# A helical minibinder against a tetratricopeptide repeat protein

An arginine, with a glutamate one helical turn away, marks one end of this site on a tetratricopeptide repeat protein from the Alteromonas/Salinimonas group. From there, a largely nonpolar stretch runs between helices toward another glutamate.

The target, possibly one domain of the protein: MMKSPALDPKHKQWLQVNPEIARKQRAELHNLAQQYQQAGQPEEAIIQAEKALDTAHAVIVALRNPQTSAQTISEDFIAYAALTIYLASRYAEADRQPAADALYEQNQQQLMALTPLYASEPELATLIHSVVQGLAKQPPANTVPGAAGLH

The starting binder: SSKRIKRYMLRIMEEMIEDMKSSGDVKDPPFKKMLRFLLRVLENLREQSPDDPDEELRRRARELIKEVKKLLN

Predicted structure:
């Protein structure tokens, strides 16, 4: 069995039906990751960022709540992308560039898979497409030497 | 309709920048990558509605873009 899930699957399912709690946890775990990083504990920072990102994923895949405002949904997609960037950067700093590259690719695929669910809400579908395009423009590890985006 | 998305993005960017300035190092590589990402998303949304009649949103967007570019330097 591969050890991949940052969150227990039952807990993640619970967060999907409790999105207000999940949004608070997402922010708290991101802050905790930053605190560990500042304290010189980068492996602990990665662990918390992995949990934060998996929490953010639980929020965006819980899409069948008509009570959630478009502003909140927009925040949820932006938070998911921001945590992708944060964790990928921490992976790269830890000399784990293949993990960073895989994360960008996997999370872009997740966002593209969610876009059709918003076909009746063109503003949100446009936001998701813009987020996917924004993630695709992140500097690759194979940038030509001497380029501004080398590292 | 597109005004609402631009307003949401401006609010999100403003809040993220304030949080990072008050609690983090704005020169940290993930922070700069997040700023570049947010700038790209905002620019993509502007391309889809370039003639926004709401002058307050345009002013806020211009000011935010200028601040982000300063932080990236």
């Amino acid at each position: 069995m591969m050890k991949s899930p940052a969150l227990d699957p039952k807990h993640k399912q619970w967060l999907q039906v409790n999105p207000e709690i999940a949004r608070k946890q997402r922010a708290e775990l991101h802050n905790l990751a930053q605190q560990y990083q500042q304290a010189g504990q980068p492996e602990e920072a990665i662990i918390q960022a992995e949990k934060a990102l998996d929490t953010a994923h639980a929020v965006i895949v819980a899409l069948r709540n008509p009570q959630t405002s478009a502003q909140t949904i927009s925040e949820d997609f932006i938070a998911y992308a921001a945590l992708t960037i944060y964790l990928a950067s921490r992976y790269a700093e830890a000399d784990r560039q293949p993990a960073a590259d895989a994360l960008y690719e996997q999370n872009q695929q997740q966002l593209m898979a969610l876009t059709p669910l918003y076909a009746s809400e063109p503003e949100l579908a446009t936001l998701i497409h813009s987020v996917v395009q924004g993630l695709a423009k992140q500097p690759p590890a194979n940038t030509v030497p001497g380029a501004a985006g080398l590292h | 309709s597109s005004k609402r998305i631009k307003r949401y993005m401006l609010r999100i960017m403003e809040e993220m920048i304030e949080d990072m300035k008050s609690s983090g190092d704005v020169k940290d590589p993930p922070f700069k990558k997040m700023l570049r990402f947010l700038l790209r998303v905002l620019e993509n949304l502007r391309e889809q509605s370039p003639d926004d009649p709401d002058e307050e949103l345009r002013r806020r967007a211009r000011e935010l873009i200028k601040e982000v570019k300063k932080l990236l330097n």

Every structure and binding outcome here was predicted, and none was measured. Binder helix 1 began against target A70, I78 and E123, and helix 2 against target I85, R90 and S130. Below, mutated positions are always the binder's, and the residues they contact are the target's.

## The N-terminus and the S130 patch

The first mutant combined I to L at position 5, K to A at position 33 and N to H at position 44. I5 had packed on E123, while K33 and N44 only grazed the target. Computed binding went up sharply, and this became the working design. In a shifted pose, L5 reached A70, Q71, E123 and L124, and H44 lay against H129, S130 and Q133, hydrogen-bonding to S130. A33 stayed marginal. Closer packing on both helices probably helped, though no mutation was isolated.

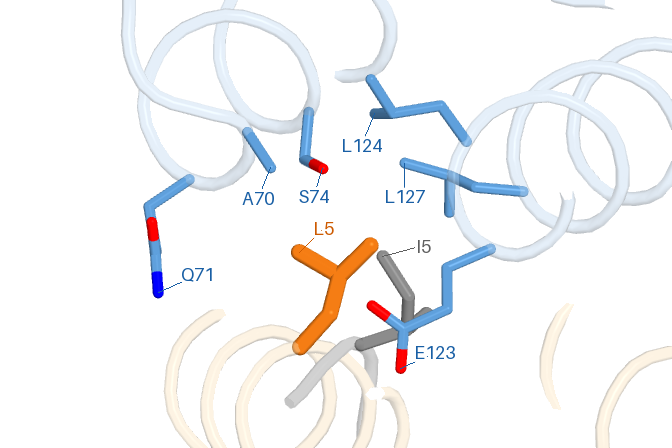
I to L at position 5 near target A70, Q71, E123 and L124, with the old side chain gray, the new orange and target residues blue. In every panel, a dashed line is a polar contact in that particular model; a bond that most other predictions lack is treated as absent in the text.

S to N at position 1 altered a loop residue that brushed E123. Predicted binding was essentially unchanged. N1 held no lasting contact, suggesting that the tip contributed little.

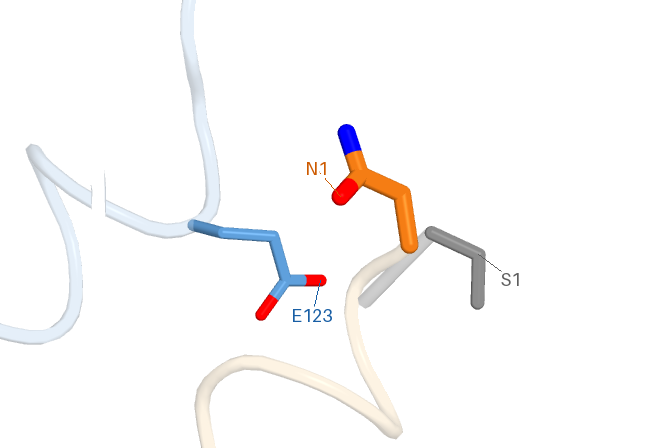
S to N at position 1, with target E123.

L to I at position 45 replaced a helix 2 residue resting on S130. By the model, this mutant was less likely to bind. I45 packed on L127 instead, so branching nearer the backbone may have fitted this pose less well.

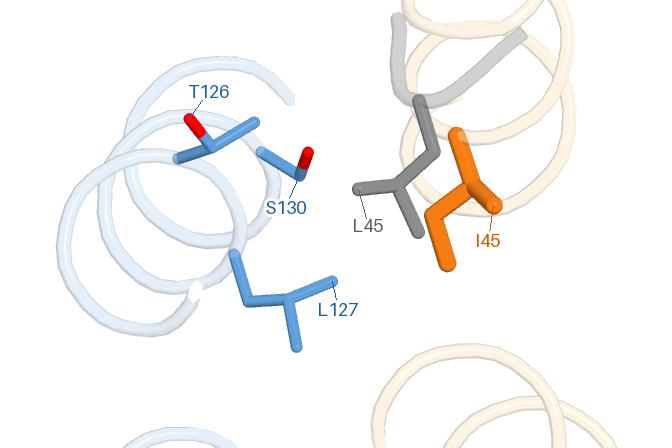
L to I at position 45, with target T126, L127 and S130.

## Along the two helices

Y to A at position 8 removed a helix 1 ring that packed on Q71 and E75 and hydrogen-bonded to E75. Predicted binding was weaker. A8 retained only Q71, and binder L5, M9 and F37 lost contacts too. The tyrosine may have been steadying this particular arrangement.

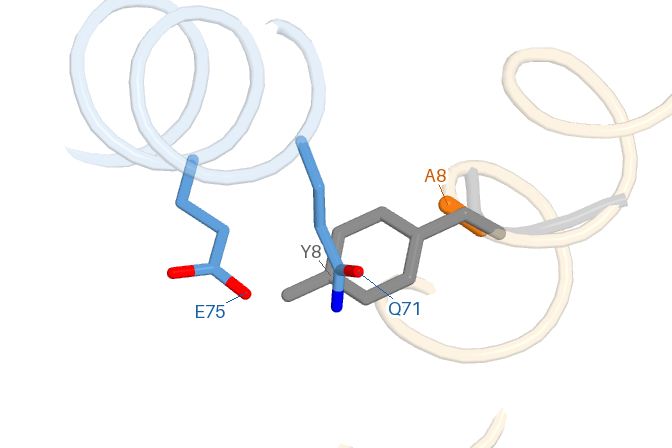
Y to A at position 8, with target Q71 and E75.

On helix 2 came P to W at position 29, A to N at position 33, V to L at position 41 and H to T at position 44. P29 had touched E93, A33 had skimmed I85 and S89, and V41 and H44 had shared S130. Computed binding went down. W29 hardly reached the target, N33 and T44 hydrogen-bonded to S89 and Q133 respectively, and L41 added V131. However, the pose moved and binder M9 left S74 and I78, perhaps outweighing those gains.

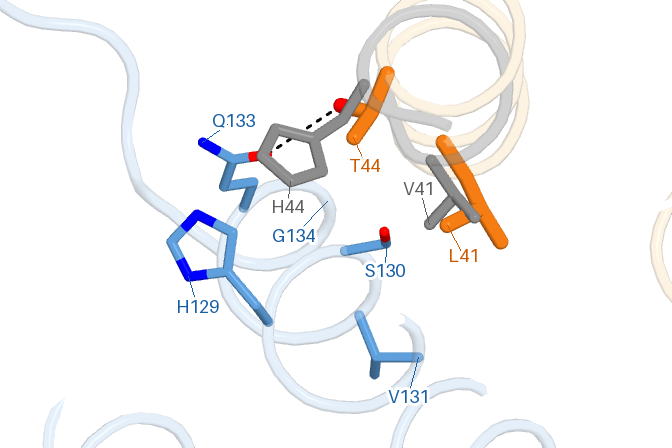
H to T at position 44 and V to L at position 41, with target H129, S130, V131 and Q133.

K to L at position 6 changed a helix 1 residue without a stable target contact. Predicted binding was stronger, and the mutation was carried forward. L6 had no steady contact either, but the pose shifted, moving binder L5 from A70, Q71 and L124 onto T126 and L127. The benefit may have been indirect, through the seating of the helix.

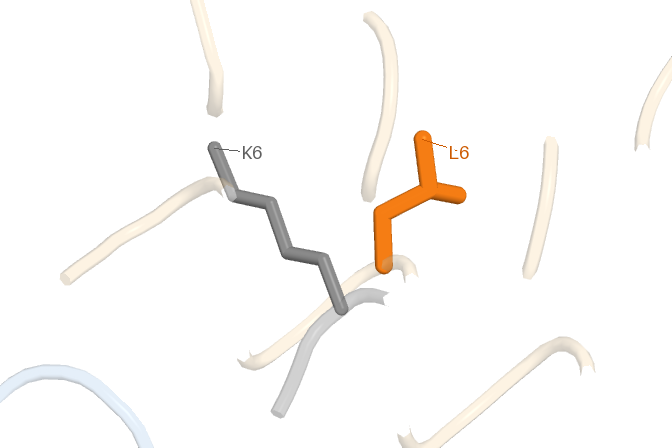
K to L at position 6, with no target residue close enough to draw.

Another mutant made Y to A at position 8, I to V at position 12, P to D at position 30 and K to R at position 32. Y8 had touched A70 and Q71; I12, S74, E75 and I78; and P30, Y86, S89 and R90. K32 had no regular partner. The model rated binding more likely, and all four mutations entered the working design.

D30 formed a salt bridge to R90, though near the like-charged E93, while binder D28 lost its own bridge to R90. A8 kept A70, V12 traded S74 for Q71, R32 stayed free, and binder L5 gained A70 and I73. Smaller side chains may have let helix 1 settle, but credit cannot be divided. Alanine at 8 had been unfavorable alone, so its effect apparently depended on context.

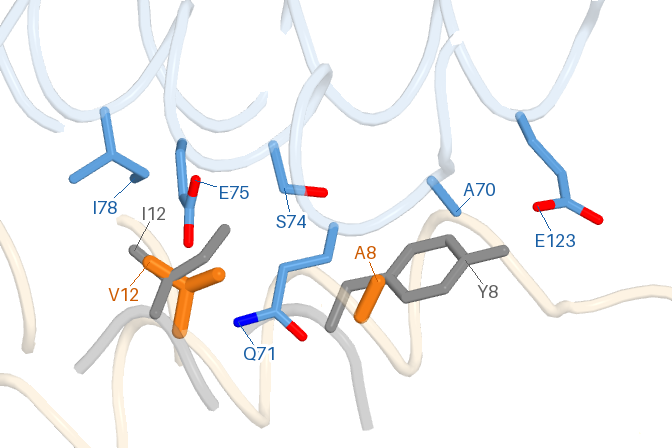
I to V at position 12 and Y to A at position 8, with target A70, Q71, E75 and I78.

## Helix 2 and the flanking positions

K to R at position 27 and P to D at position 29 came with F to P at position 37 and Q to F at position 48. K27 and P29 had no steady contacts, Q48 touched T126, and F37 nestled among A81, I85, V131, G134 and L135. Computed binding fell steeply. No reliable complex emerged. Proline at 37 is the likeliest culprit, since it removes a well-packed ring and a helical backbone hydrogen bond, but it was not tested alone.

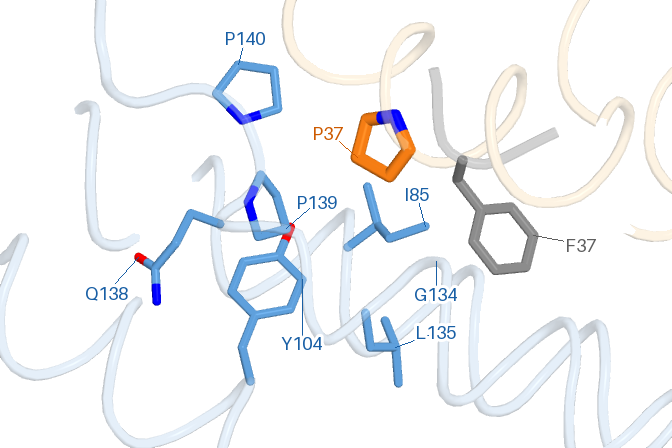
F to P at position 37, with target I85, G134 and L135.

The next mutant carried M to I at position 20, R to G at position 36 and H to N at position 44. Only H44 had engaged the target, at H129, S130 and Q133. Predicted binding held level. I20 and G36 made no lasting contacts, and N44 lost H129 but kept the S130 hydrogen bond, which either polar side chain could evidently supply.

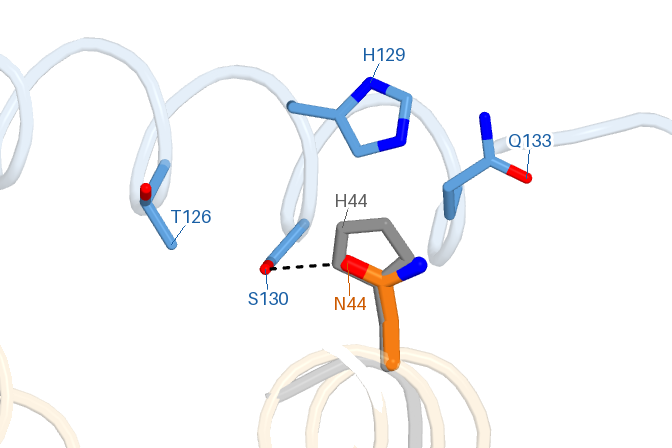
H to N at position 44, with target H129, S130 and Q133.

S to P at position 2 changed a residue just within reach of E123. The model saw no real difference in binding. P2 remained peripheral, and a loop can plausibly accept proline more readily than a helix.

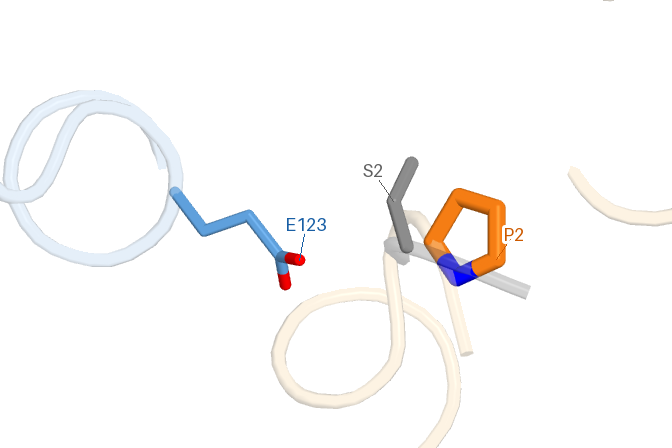
S to P at position 2, with target E123.

L to I at position 45 was tried again, with L45 still on S130. This time computed binding stayed about the same. I45 merely grazed S130, so the earlier penalty seems to have depended on the surrounding design.

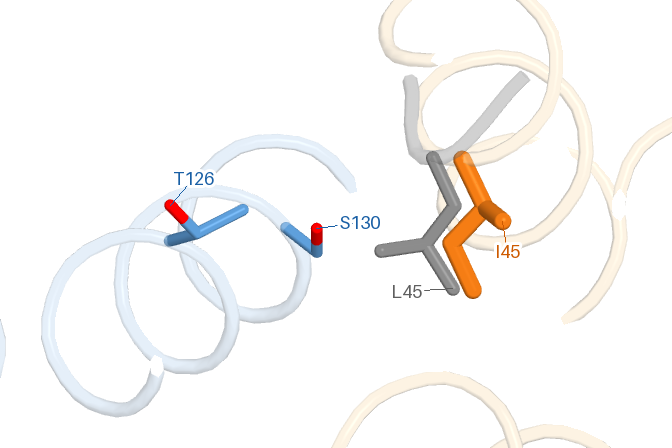
L to I at position 45, with target T126 and S130.

M to V at position 9 and D to Q at position 30 were combined with V to Y at position 41 and H to Y at position 44. M9 had packed on S74, I78 and L127, D30 had paired with R90, and V41 and H44 had met S130. This mutant was far less likely to bind, by the model. It could not be placed with confidence. Shortening position 9, removing the charge or crowding S130 with rings could each have contributed.

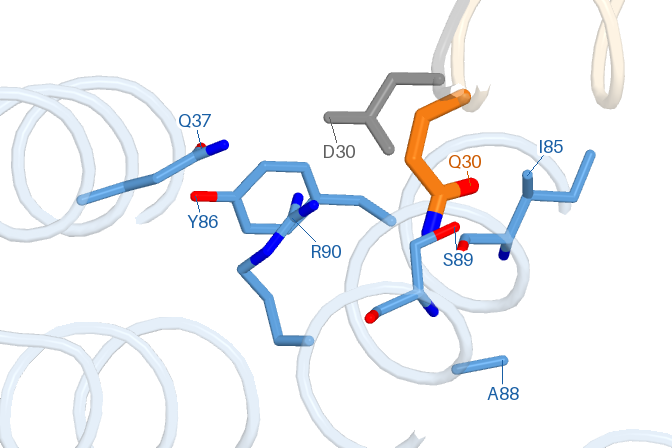
D to Q at position 30, laid onto the earlier design's pose, with target Y86, S89 and R90.

## The K137 rim and helix 1

R to Q at position 40 replaced a helix 2 side chain lying on G134. Predicted binding hardly moved. Q40 touched K137 instead, suggesting that the positive charge was dispensable.

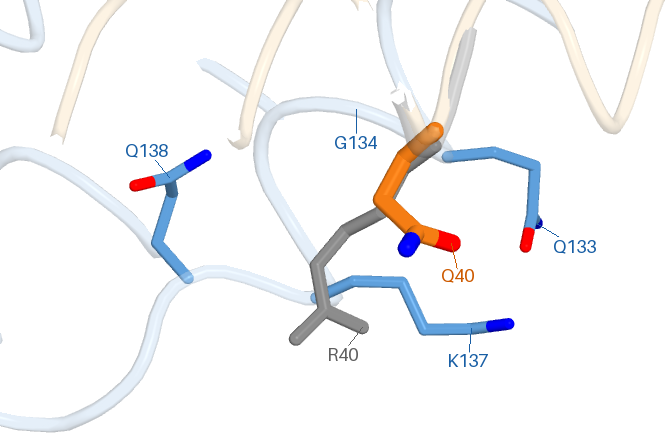
R to Q at position 40, with target G134 and K137.

Then came R to F at position 32, R to Y at position 36 and R to M at position 40. Of these arginines, only R40 had a steady contact, with G134. Computed binding was much as before. F32 reached P139, V144 and P145, Y36 lay along K137 to P139, and M40 met K137. This stretch may be too mobile to reward extra packing.

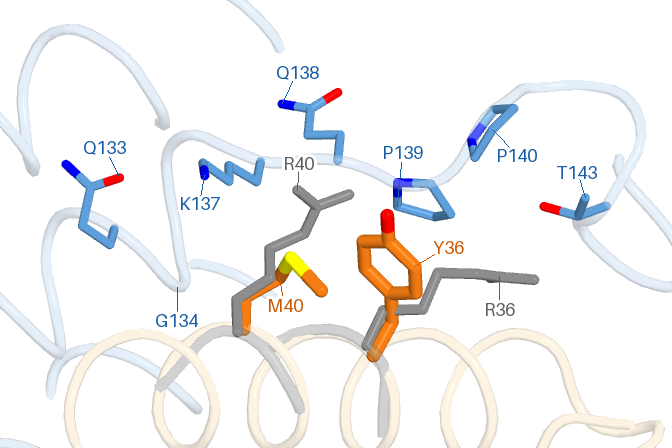
R to M at position 40 and R to Y at position 36, with target K137, Q138 and P139.

M to L at position 9 altered the helix 1 residue on S74, I78 and L127. The mutant was about as likely to bind, by the model. L9 preserved that packing and the backbone hydrogen bond to S74, as might be expected of a similarly sized hydrophobe.

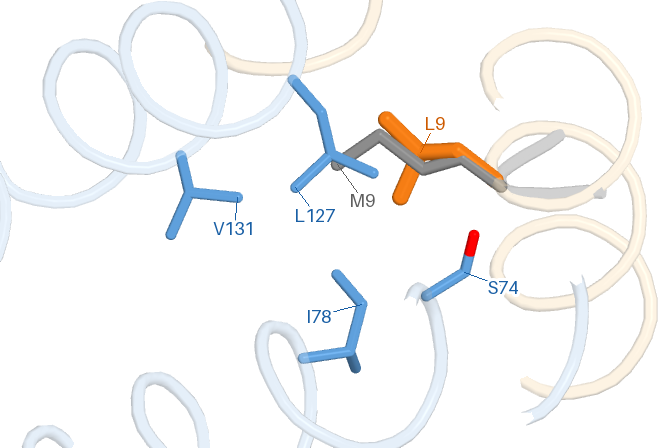
M to L at position 9, with target S74, I78 and L127.

A to I at position 8 and E to L at position 15 accompanied R to Y at position 36 and R to K at position 40. A8 had packed on A70 and R40 on G134, while E15 brushed Q71 and R36 was free. Predicted binding was much weaker. I8 moved to Q71, L15 found no partner, Y36 lay on Q138, P139 and P145, and K40 met K137. Binder L5 lost A70, I73 and its backbone hydrogen bond to E123. Since positions 36 and 40 had tolerated changes, the helix 1 mutations are the stronger suspects.

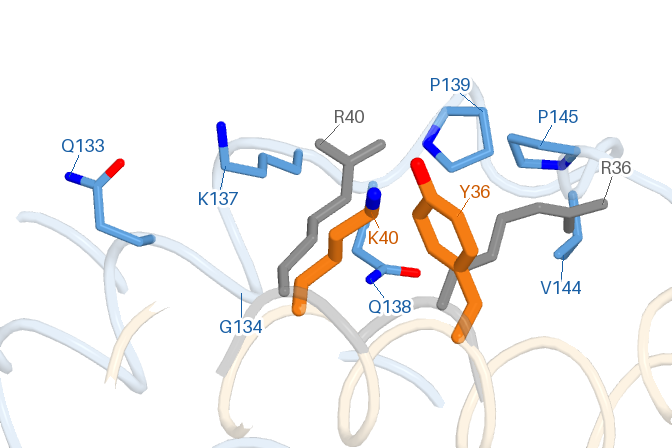
R to K at position 40 and R to Y at position 36, with target K137, Q138 and P139.

## What the target wants

The best design was the working design from the seventh mutant, with predicted binding far stronger than at the start and a confidently modelled interface.

Its sequence: SSKRLLRAMLRVMEEMIEDMKSSGDVKDPDFRAMLRFLLRVLEHLREQSPDDPDEELRRRARELIKEVKKLLN

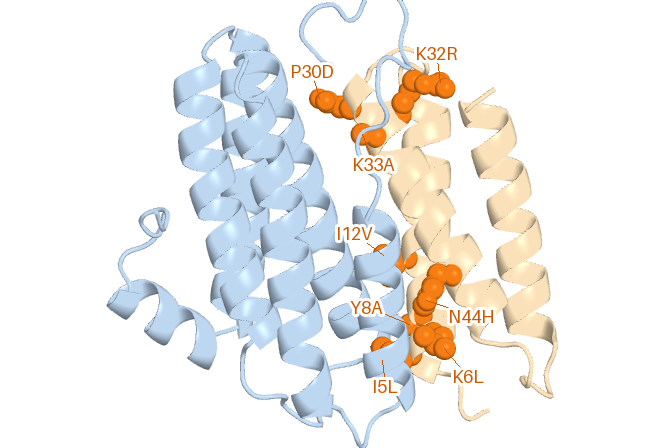
The final complex, with the target pale blue, the binder pale orange and side chains changed from the start as orange spheres.

On helix 1, the predictions favor leucine at 5 against target A70, I73, L124 and L127, with the nearby backbone hydrogen-bonding to E123. They also favor leucine at 6, which reached T126 and L127 in the final model, and methionine or leucine at 9 over I78. Small residues at 8 and 12 suited the final pose, though only as part of a combination.

On helix 2, the favored pattern is phenylalanine at 37 against target I85, V131 and L135, aspartate at 30 beside R90, and valine at 41 and leucine at 45 on S130. Position 44 can hydrogen-bond to S130 with histidine or asparagine. Positions 1, 2, 32, 36 and 40 appear permissive.

The predictions argue against proline at 37, bulky rings at 41 and 44, and β-branched residues at 8 or 9, although each warning comes from a mutant with several changes.